An antibody Fv against a bacterial chagasin domain protein

The binder covered a surface of strands and loops, with mixed nonpolar, polar and charged side chains, on a bacterial proteinase inhibitor I42 chagasin domain-containing protein.

Target: MGEKFKIALDSNPTTGYQWELSEPLDESIVKLIGSEYISDKPITIGSGGVEVWTFEAVGEGETEISMAYVRSWEKDVEPAQSKTLKVTVKNK

Starting Fv: VH: EVQLVESGGGLVQPGGSLRLSCAASGFTSIRLEMHWVRQAPGKGLEWVAYINPHVGNTYYADSVKGRFTISADTSKNTAYLQMNSLRAEDTAVYYCARVDIALPYKDKALAYWGQGTLVTVSS VL: DIQMTQSPSSLSASVGDRVTITCRASQSIGNYLAWYQQKPGKAPKLLIYSATTLQSGVPSRFSGSRSGTDFTLTISSLQPEDFATYYCQQDYSGMIYTFGQGTKVEIK

Structures and outcomes alike were computed, not measured in experiments. Binder residues carry H: or L: for the heavy or light chain, target residues have no prefix, and numbering is sequential along each chain. Every round was compared with the parent, the best design up to that point.

Round 1 combined H:H54S and H:K106W. H:His54 had rested against Pro13, Gln18 and Tyr37, while H:Lys106 only grazed Lys75. Predicted affinity was much lower, and no reliable pose emerged. Serine may have been too small to replace the ring, or tryptophan too bulky for its site.

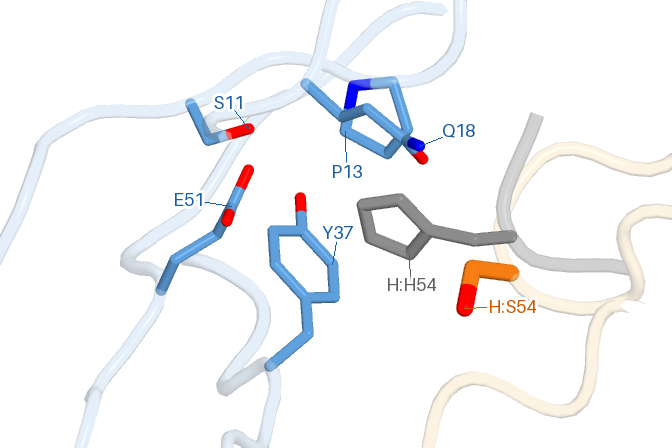
H:H54S laid onto the parent's pose near Pro13, Gln18 and Tyr37, with the old side chain gray, the new one orange and target residues blue. Dashes in these pictures mark polar contacts in a single prediction; the text goes by what most predictions agree on, which may be fewer bonds.

Round 2 made H:I30K and H:E33H. H:Ile30 had lain against Ser35, Glu36, Tyr37 and Glu51, sharing a backbone hydrogen bond with Ser35; H:Glu33 brushed Gln18 and Ser72. The variant was predicted to bind worse. Its placement was uncertain, but the nearby glutamates may have mattered less than isoleucine's nonpolar fit.

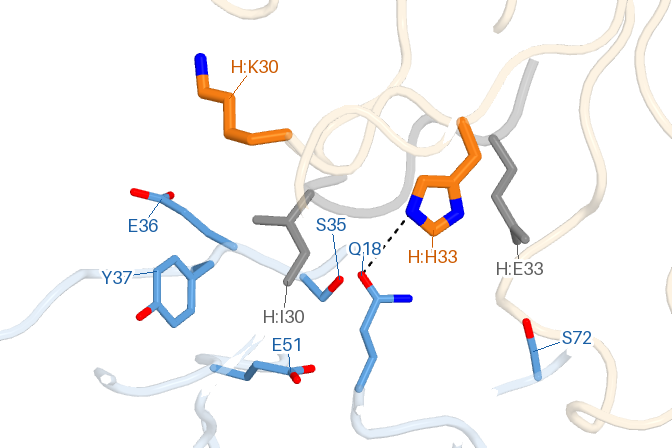
H:I30K and H:E33H with Gln18, Ser35, Glu36, Tyr37, Glu51 and Ser72.

In round 3 the replacements were H:R31Y, H:N57D and L:Y92M. H:Arg31 had touched Gln18 and Trp53, hydrogen-bonded to the Trp19 backbone and formed a salt bridge with Glu20. H:Asn57 skimmed Trp73, and L:Tyr92 skimmed Lys75 and Asp76. The set was predicted to be tolerated, without gain, and the parent stayed. H:Tyr31 met Trp53 and hydrogen-bonded to Glu51, while the L:Met92 backbone bonded to Lys75, perhaps offsetting the lost salt bridge.

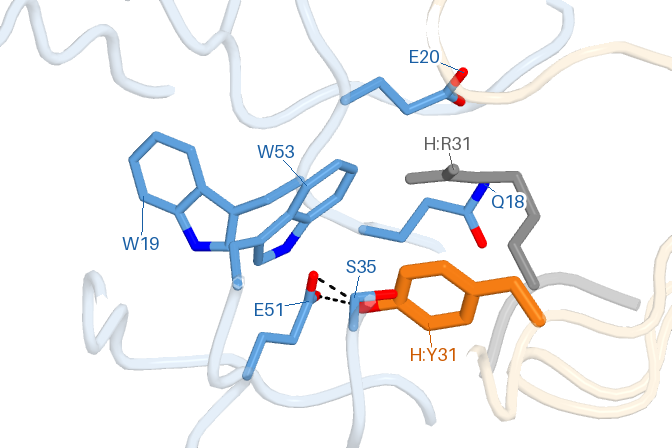
H:R31Y with Gln18, Trp19, Glu20, Glu51 and Trp53.

Round 4 paired H:R31Y with H:H54N, replacing the arginine at Glu20 and the histidine at Pro13 and Tyr37. This was predicted to diminish binding and gave no dependable pose. Since tyrosine had been accommodated in round 3, suspicion fell on losing the histidine ring.

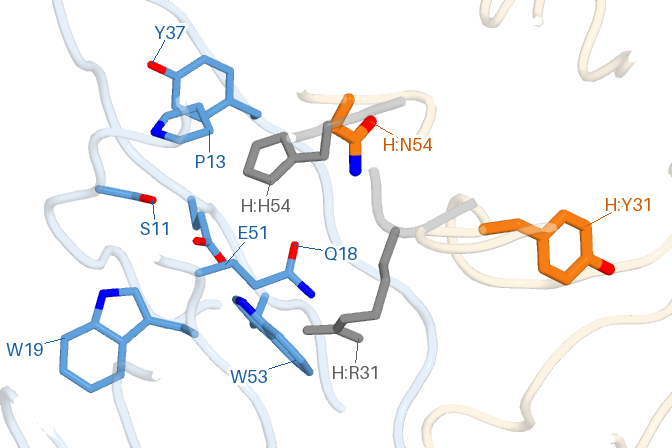
H:H54N and H:R31Y laid onto the parent's pose near Pro13, Gln18, Tyr37 and Trp53.

Round 5 joined H:R31Y to H:A102L, where alanine had scarcely reached Leu21 and Leu32. The pair was predicted to be advantageous and was carried forward. H:Tyr31 now lay along Ser35, Glu36, Tyr37 and Glu51, hydrogen-bonding to the backbone of Glu36 and Tyr37. H:Leu102 packed against Leu32, and L:Tyr32 gained a hydrogen bond to Asp76. Burying leucine against leucine plausibly helped, though neither replacement was tested alone.

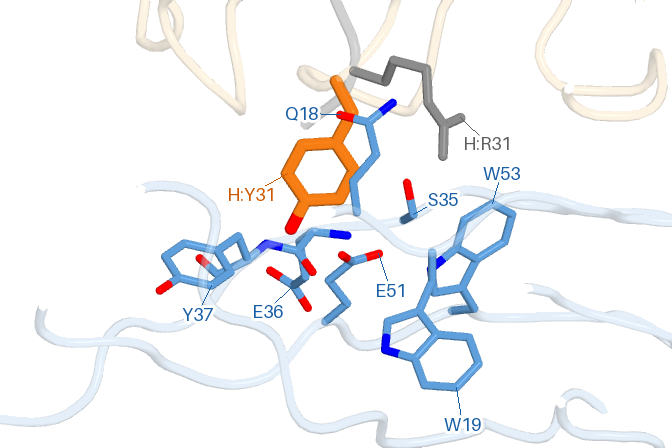
H:R31Y with Gln18, Ser35, Glu36, Tyr37 and Glu51.

Round 6 introduced L:N31S, L:T52S and L:M95P. Of the old residues, only L:Met95 touched the target steadily, at Trp73. Predicted affinity was about the same, so the parent was kept. Proline preserved that contact, H:Tyr50 and H:Lys108 also met Trp73, and H:Tyr50 hydrogen-bonded to it. Loss of the bond from L:Tyr32 to Asp76 may have cancelled these gains.

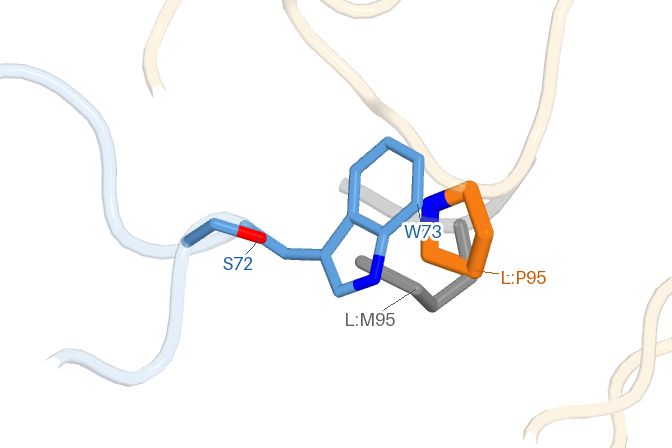
L:M95P with Ser72 and Trp73.

Round 7 repeated L:N31S and L:M95P, now with H:L103T, whose leucine had grazed Leu21. This design was predicted to bind more tightly and became the parent. The same contacts formed around Trp73, this time without loss of the Asp76 bond, which may explain the difference. H:Thr103 made no lasting contact, so any contribution from it was probably indirect.

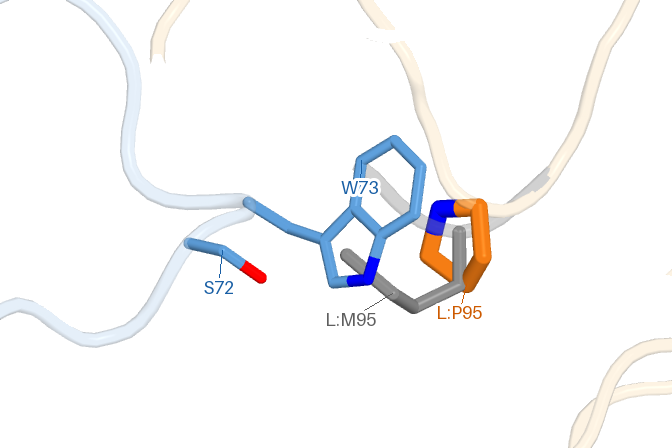
L:M95P beside Ser72 and Trp73.

Round 8 made H:Y31S, H:Y50E and H:P104R. In this parent, H:Tyr31 contacted Gln18 and Glu51, H:Tyr50 held Trp73, and H:Pro104 sat against Ser22, Glu23 and Pro24. The combination was predicted to be severely damaging, with no credible pose. Exchanging rings for small or charged side chains probably weakened several patches at once.

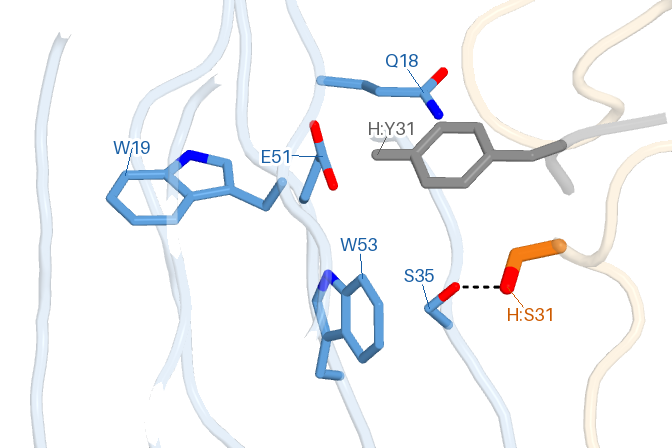
H:Y31S with Gln18, Ser35, Glu51 and Trp53.

Round 9 tested H:I101M and H:L102H. Both old residues had touched Leu32, and H:Ile101 also reached Trp53. The variant was predicted to bind more weakly. Its contact partners were unchanged and offered no explanation, although polar histidine or flexible methionine may have suited this hydrophobic patch less well.

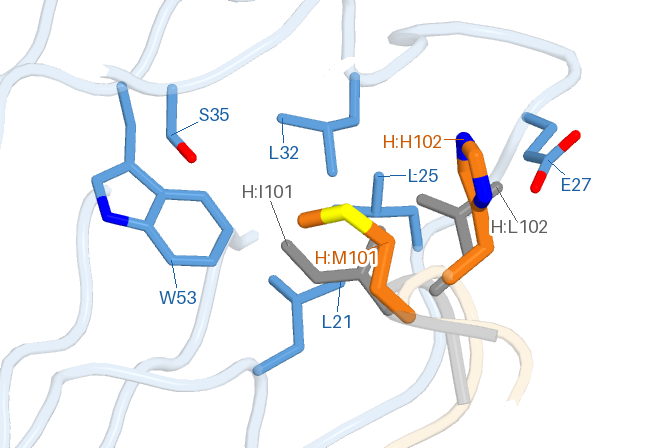
H:I101M and H:L102H with Leu21, Leu32 and Trp53.

Round 10 brought together H:I30R, H:Y50R and H:L102V. The old residues had packed against Glu36 and Tyr37, against Trp73, and against Leu32, respectively. Predicted affinity fell sharply, and the binder could not be placed with confidence. As in round 2, a positive charge at H:30 accompanied a loss, but either of the other replacements could have been responsible.

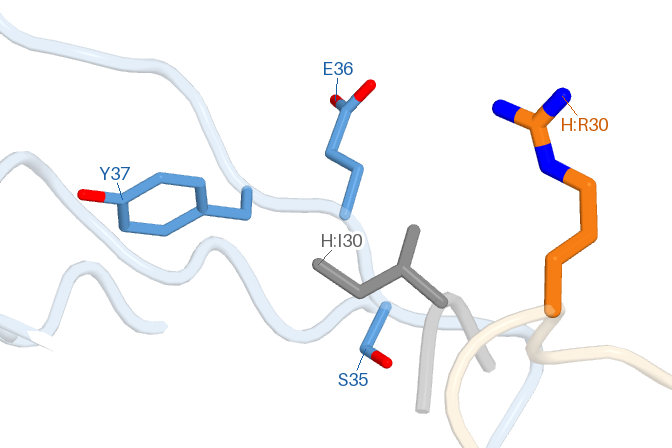
H:I30R laid onto the parent's pose near Ser35, Glu36 and Tyr37.

Round 11 made H:T28L and L:G94I. H:Thr28 had shared a backbone hydrogen bond with Ser35, and L:Gly94 only brushed Trp73. Both were predicted to be tolerated as a pair, and the parent remained. Leucine kept the backbone bond and reached Leu32 and Ile33, while isoleucine met Ser72, Trp73 and Lys75. However, H:Tyr50 and H:Lys108 let go of Trp73, suggesting that contacts were traded rather than added.

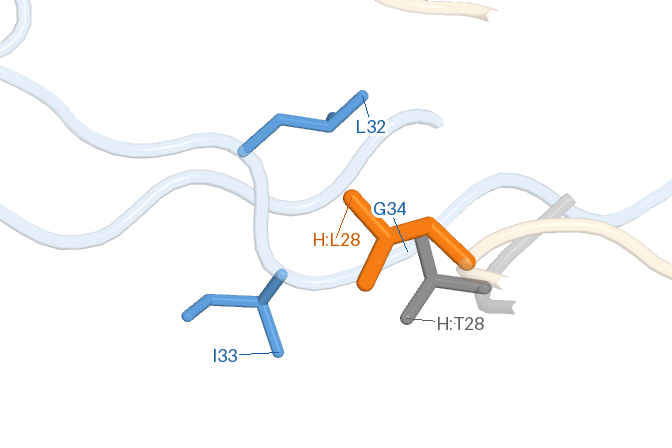
H:T28L with Leu32, Ile33 and Gly34.

Round 12 changed neighboring residues with L:I96T and L:Y97L. L:Ile96 had no stable contact, whereas L:Tyr97 leaned on Trp73. The pair was predicted to boost binding and was carried forward. Neither new side chain touched the target steadily, and H:Tyr50 lost its hydrogen bond to Trp73, but L:Asp91 gained a salt bridge with Lys75. The benefit may have come from resettling this light-chain loop.

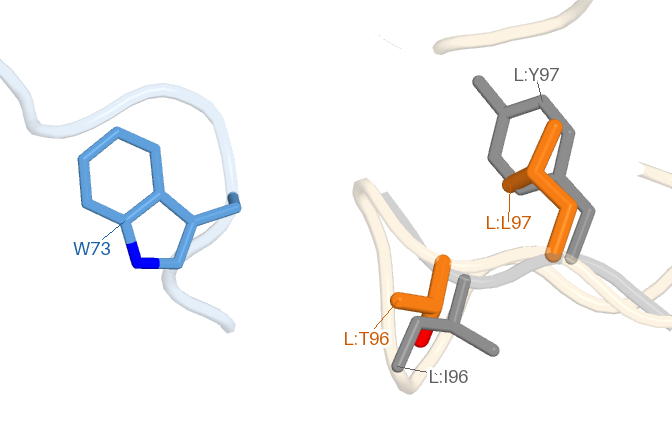
L:I96T and L:Y97L with Trp73.

Round 13 introduced L:Y32E and L:P95D. L:Tyr32 had covered Lys75 and Asp76, hydrogen-bonding to the latter, and L:Pro95 had rested on Trp73. The design was predicted to bind far worse. Both acidic residues made only glancing contact, although L:Tyr92 picked up a bond to Asp76. Carboxylates probably replaced ring packing poorly, and Asp76 may have repelled the glutamate.

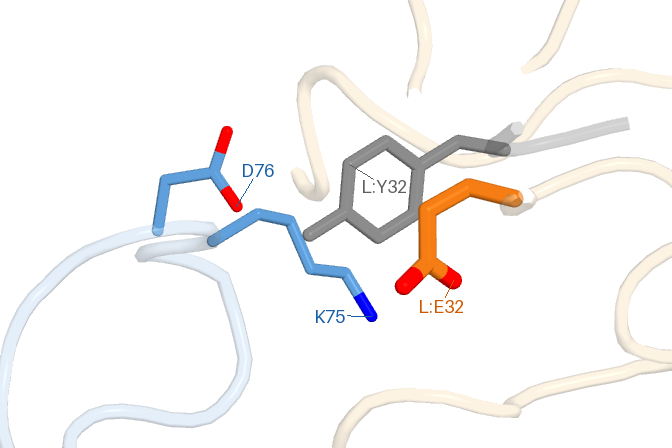
L:Y32E with Lys75 and Asp76.

Round 14 shortened side chains with H:I101V and L:P95A, at residues that had touched Trp53 and Trp73, respectively. Predicted affinity was lower. Valine still reached Trp53, but alanine hardly met Trp73, and L:Asp91 lost both its salt bridge and its backbone hydrogen bond to Lys75. Proline may have helped hold that loop in shape.

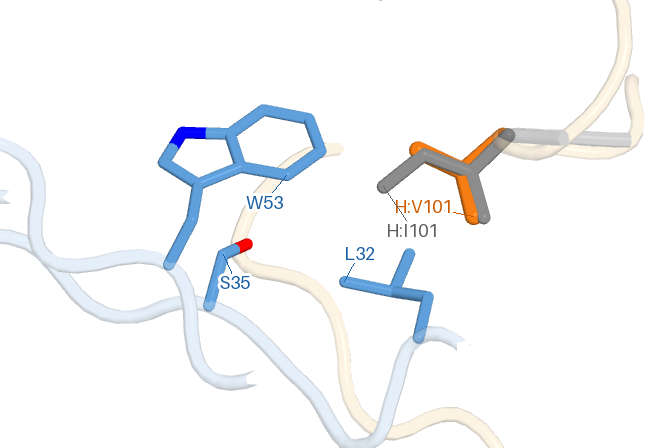
H:I101V with Leu32, Ser35 and Trp53.

Round 15 combined H:S29K, H:Y105Q and H:K108L. H:Ser29 had hydrogen-bonded to Ser35, and H:Lys108 had formed a salt bridge with Glu20. H:Tyr105 had spanned Glu20, Ser22, Ala68 and Val70, with a backbone bond to Leu21. The set was predicted to diminish binding greatly and yielded no trustworthy pose. Aromatic packing and polar pairing were removed together, so their costs could not be separated.

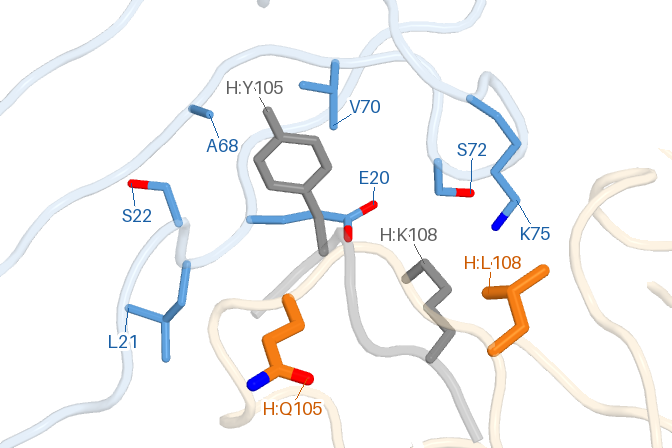
H:Y105Q and H:K108L laid onto the parent's pose near Glu20, Leu21, Ser22, Ala68 and Val70.

Round 16 made H:Y31M and H:Y50R. By now H:Tyr31 rested on Gln18, and H:Tyr50 only skimmed Ser72. The variant was predicted to bind much more weakly. The pose shifted, leaving methionine without steady contact and arginine just brushing Ser72. H:His54 left Pro13, and H:Glu33 lost a hydrogen bond to Ser72. One or both tyrosines may have supported the binder's orientation more than their contacts suggested.

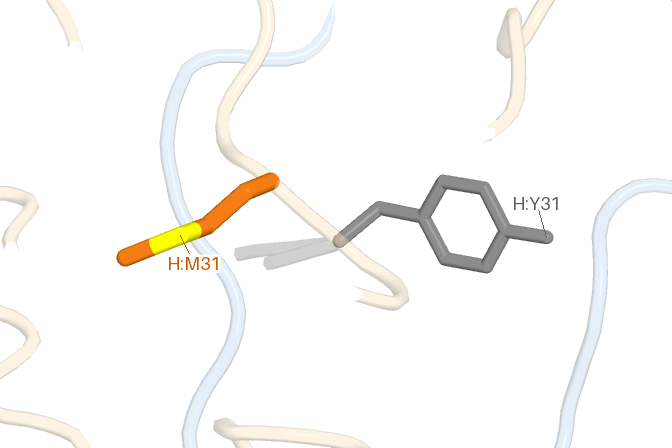
H:Y31M, with the parent laid onto the new pose and no target residue close enough to be drawn.

Round 17 paired H:P104L with L:Y92Q. The proline had fitted against Ser22, Glu23 and Pro24, and the tyrosine against Lys75. These replacements were predicted to be highly damaging, and no convincing pose was found. Losing proline's backbone restraint or the aromatic face beside the lysine could account for this.

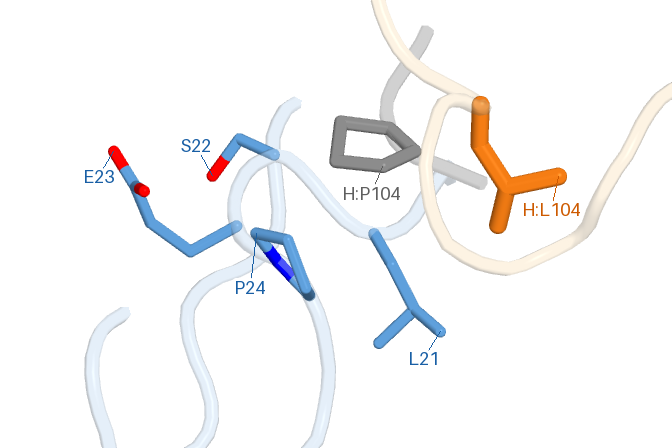
H:P104L with Leu21, Ser22, Glu23 and Pro24.

The best design came from round 12 and carried H:R31Y, H:A102L, H:L103T, L:N31S, L:M95P, L:I96T and L:Y97L. It was predicted to bind far better than the start, with moderate confidence in the modelled interface.

Final Fv: VH: EVQLVESGGGLVQPGGSLRLSCAASGFTSIYLEMHWVRQAPGKGLEWVAYINPHVGNTYYADSVKGRFTISADTSKNTAYLQMNSLRAEDTAVYYCARVDILTPYKDKALAYWGQGTLVTVSS VL: DIQMTQSPSSLSASVGDRVTITCRASQSIGSYLAWYQQKPGKAPKLLIYSATTLQSGVPSRFSGSRSGTDFTLTISSLQPEDFATYYCQQDYSGPTLTFGQGTKVEIK

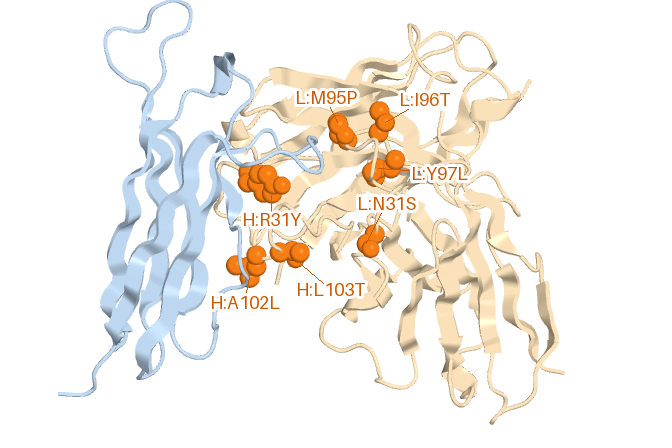
The final complex, with the target pale blue, the binder pale orange and side chains that differ from the start as orange spheres.

The predictions favored hydrogen bonds from H:28 to H:30 onto Ser35, isoleucine at H:30 against Tyr37, tyrosine at H:31 near Gln18, and histidine at H:54 between Pro13 and Tyr37. They favored aliphatic side chains, H:Ile101 and H:Leu102, at Trp53 and Leu32. Further along, the preferred designs kept H:Pro104 against Ser22 to Pro24, H:Tyr105 over Ala68 and Val70, and H:Lys108 paired with Glu20. On the light chain, they placed L:Pro95 on Trp73, L:Tyr32 and L:Tyr92 against Lys75, and L:Asp91 in a salt bridge with that lysine.

The predictions disfavored variants with charges at H:30, H:50, L:32 or L:95, smaller residues at H:54, or replacements of H:Pro104, even where an opposite charge lay nearby. Because replacements always came in groups, these preferences remain inferences about individual positions.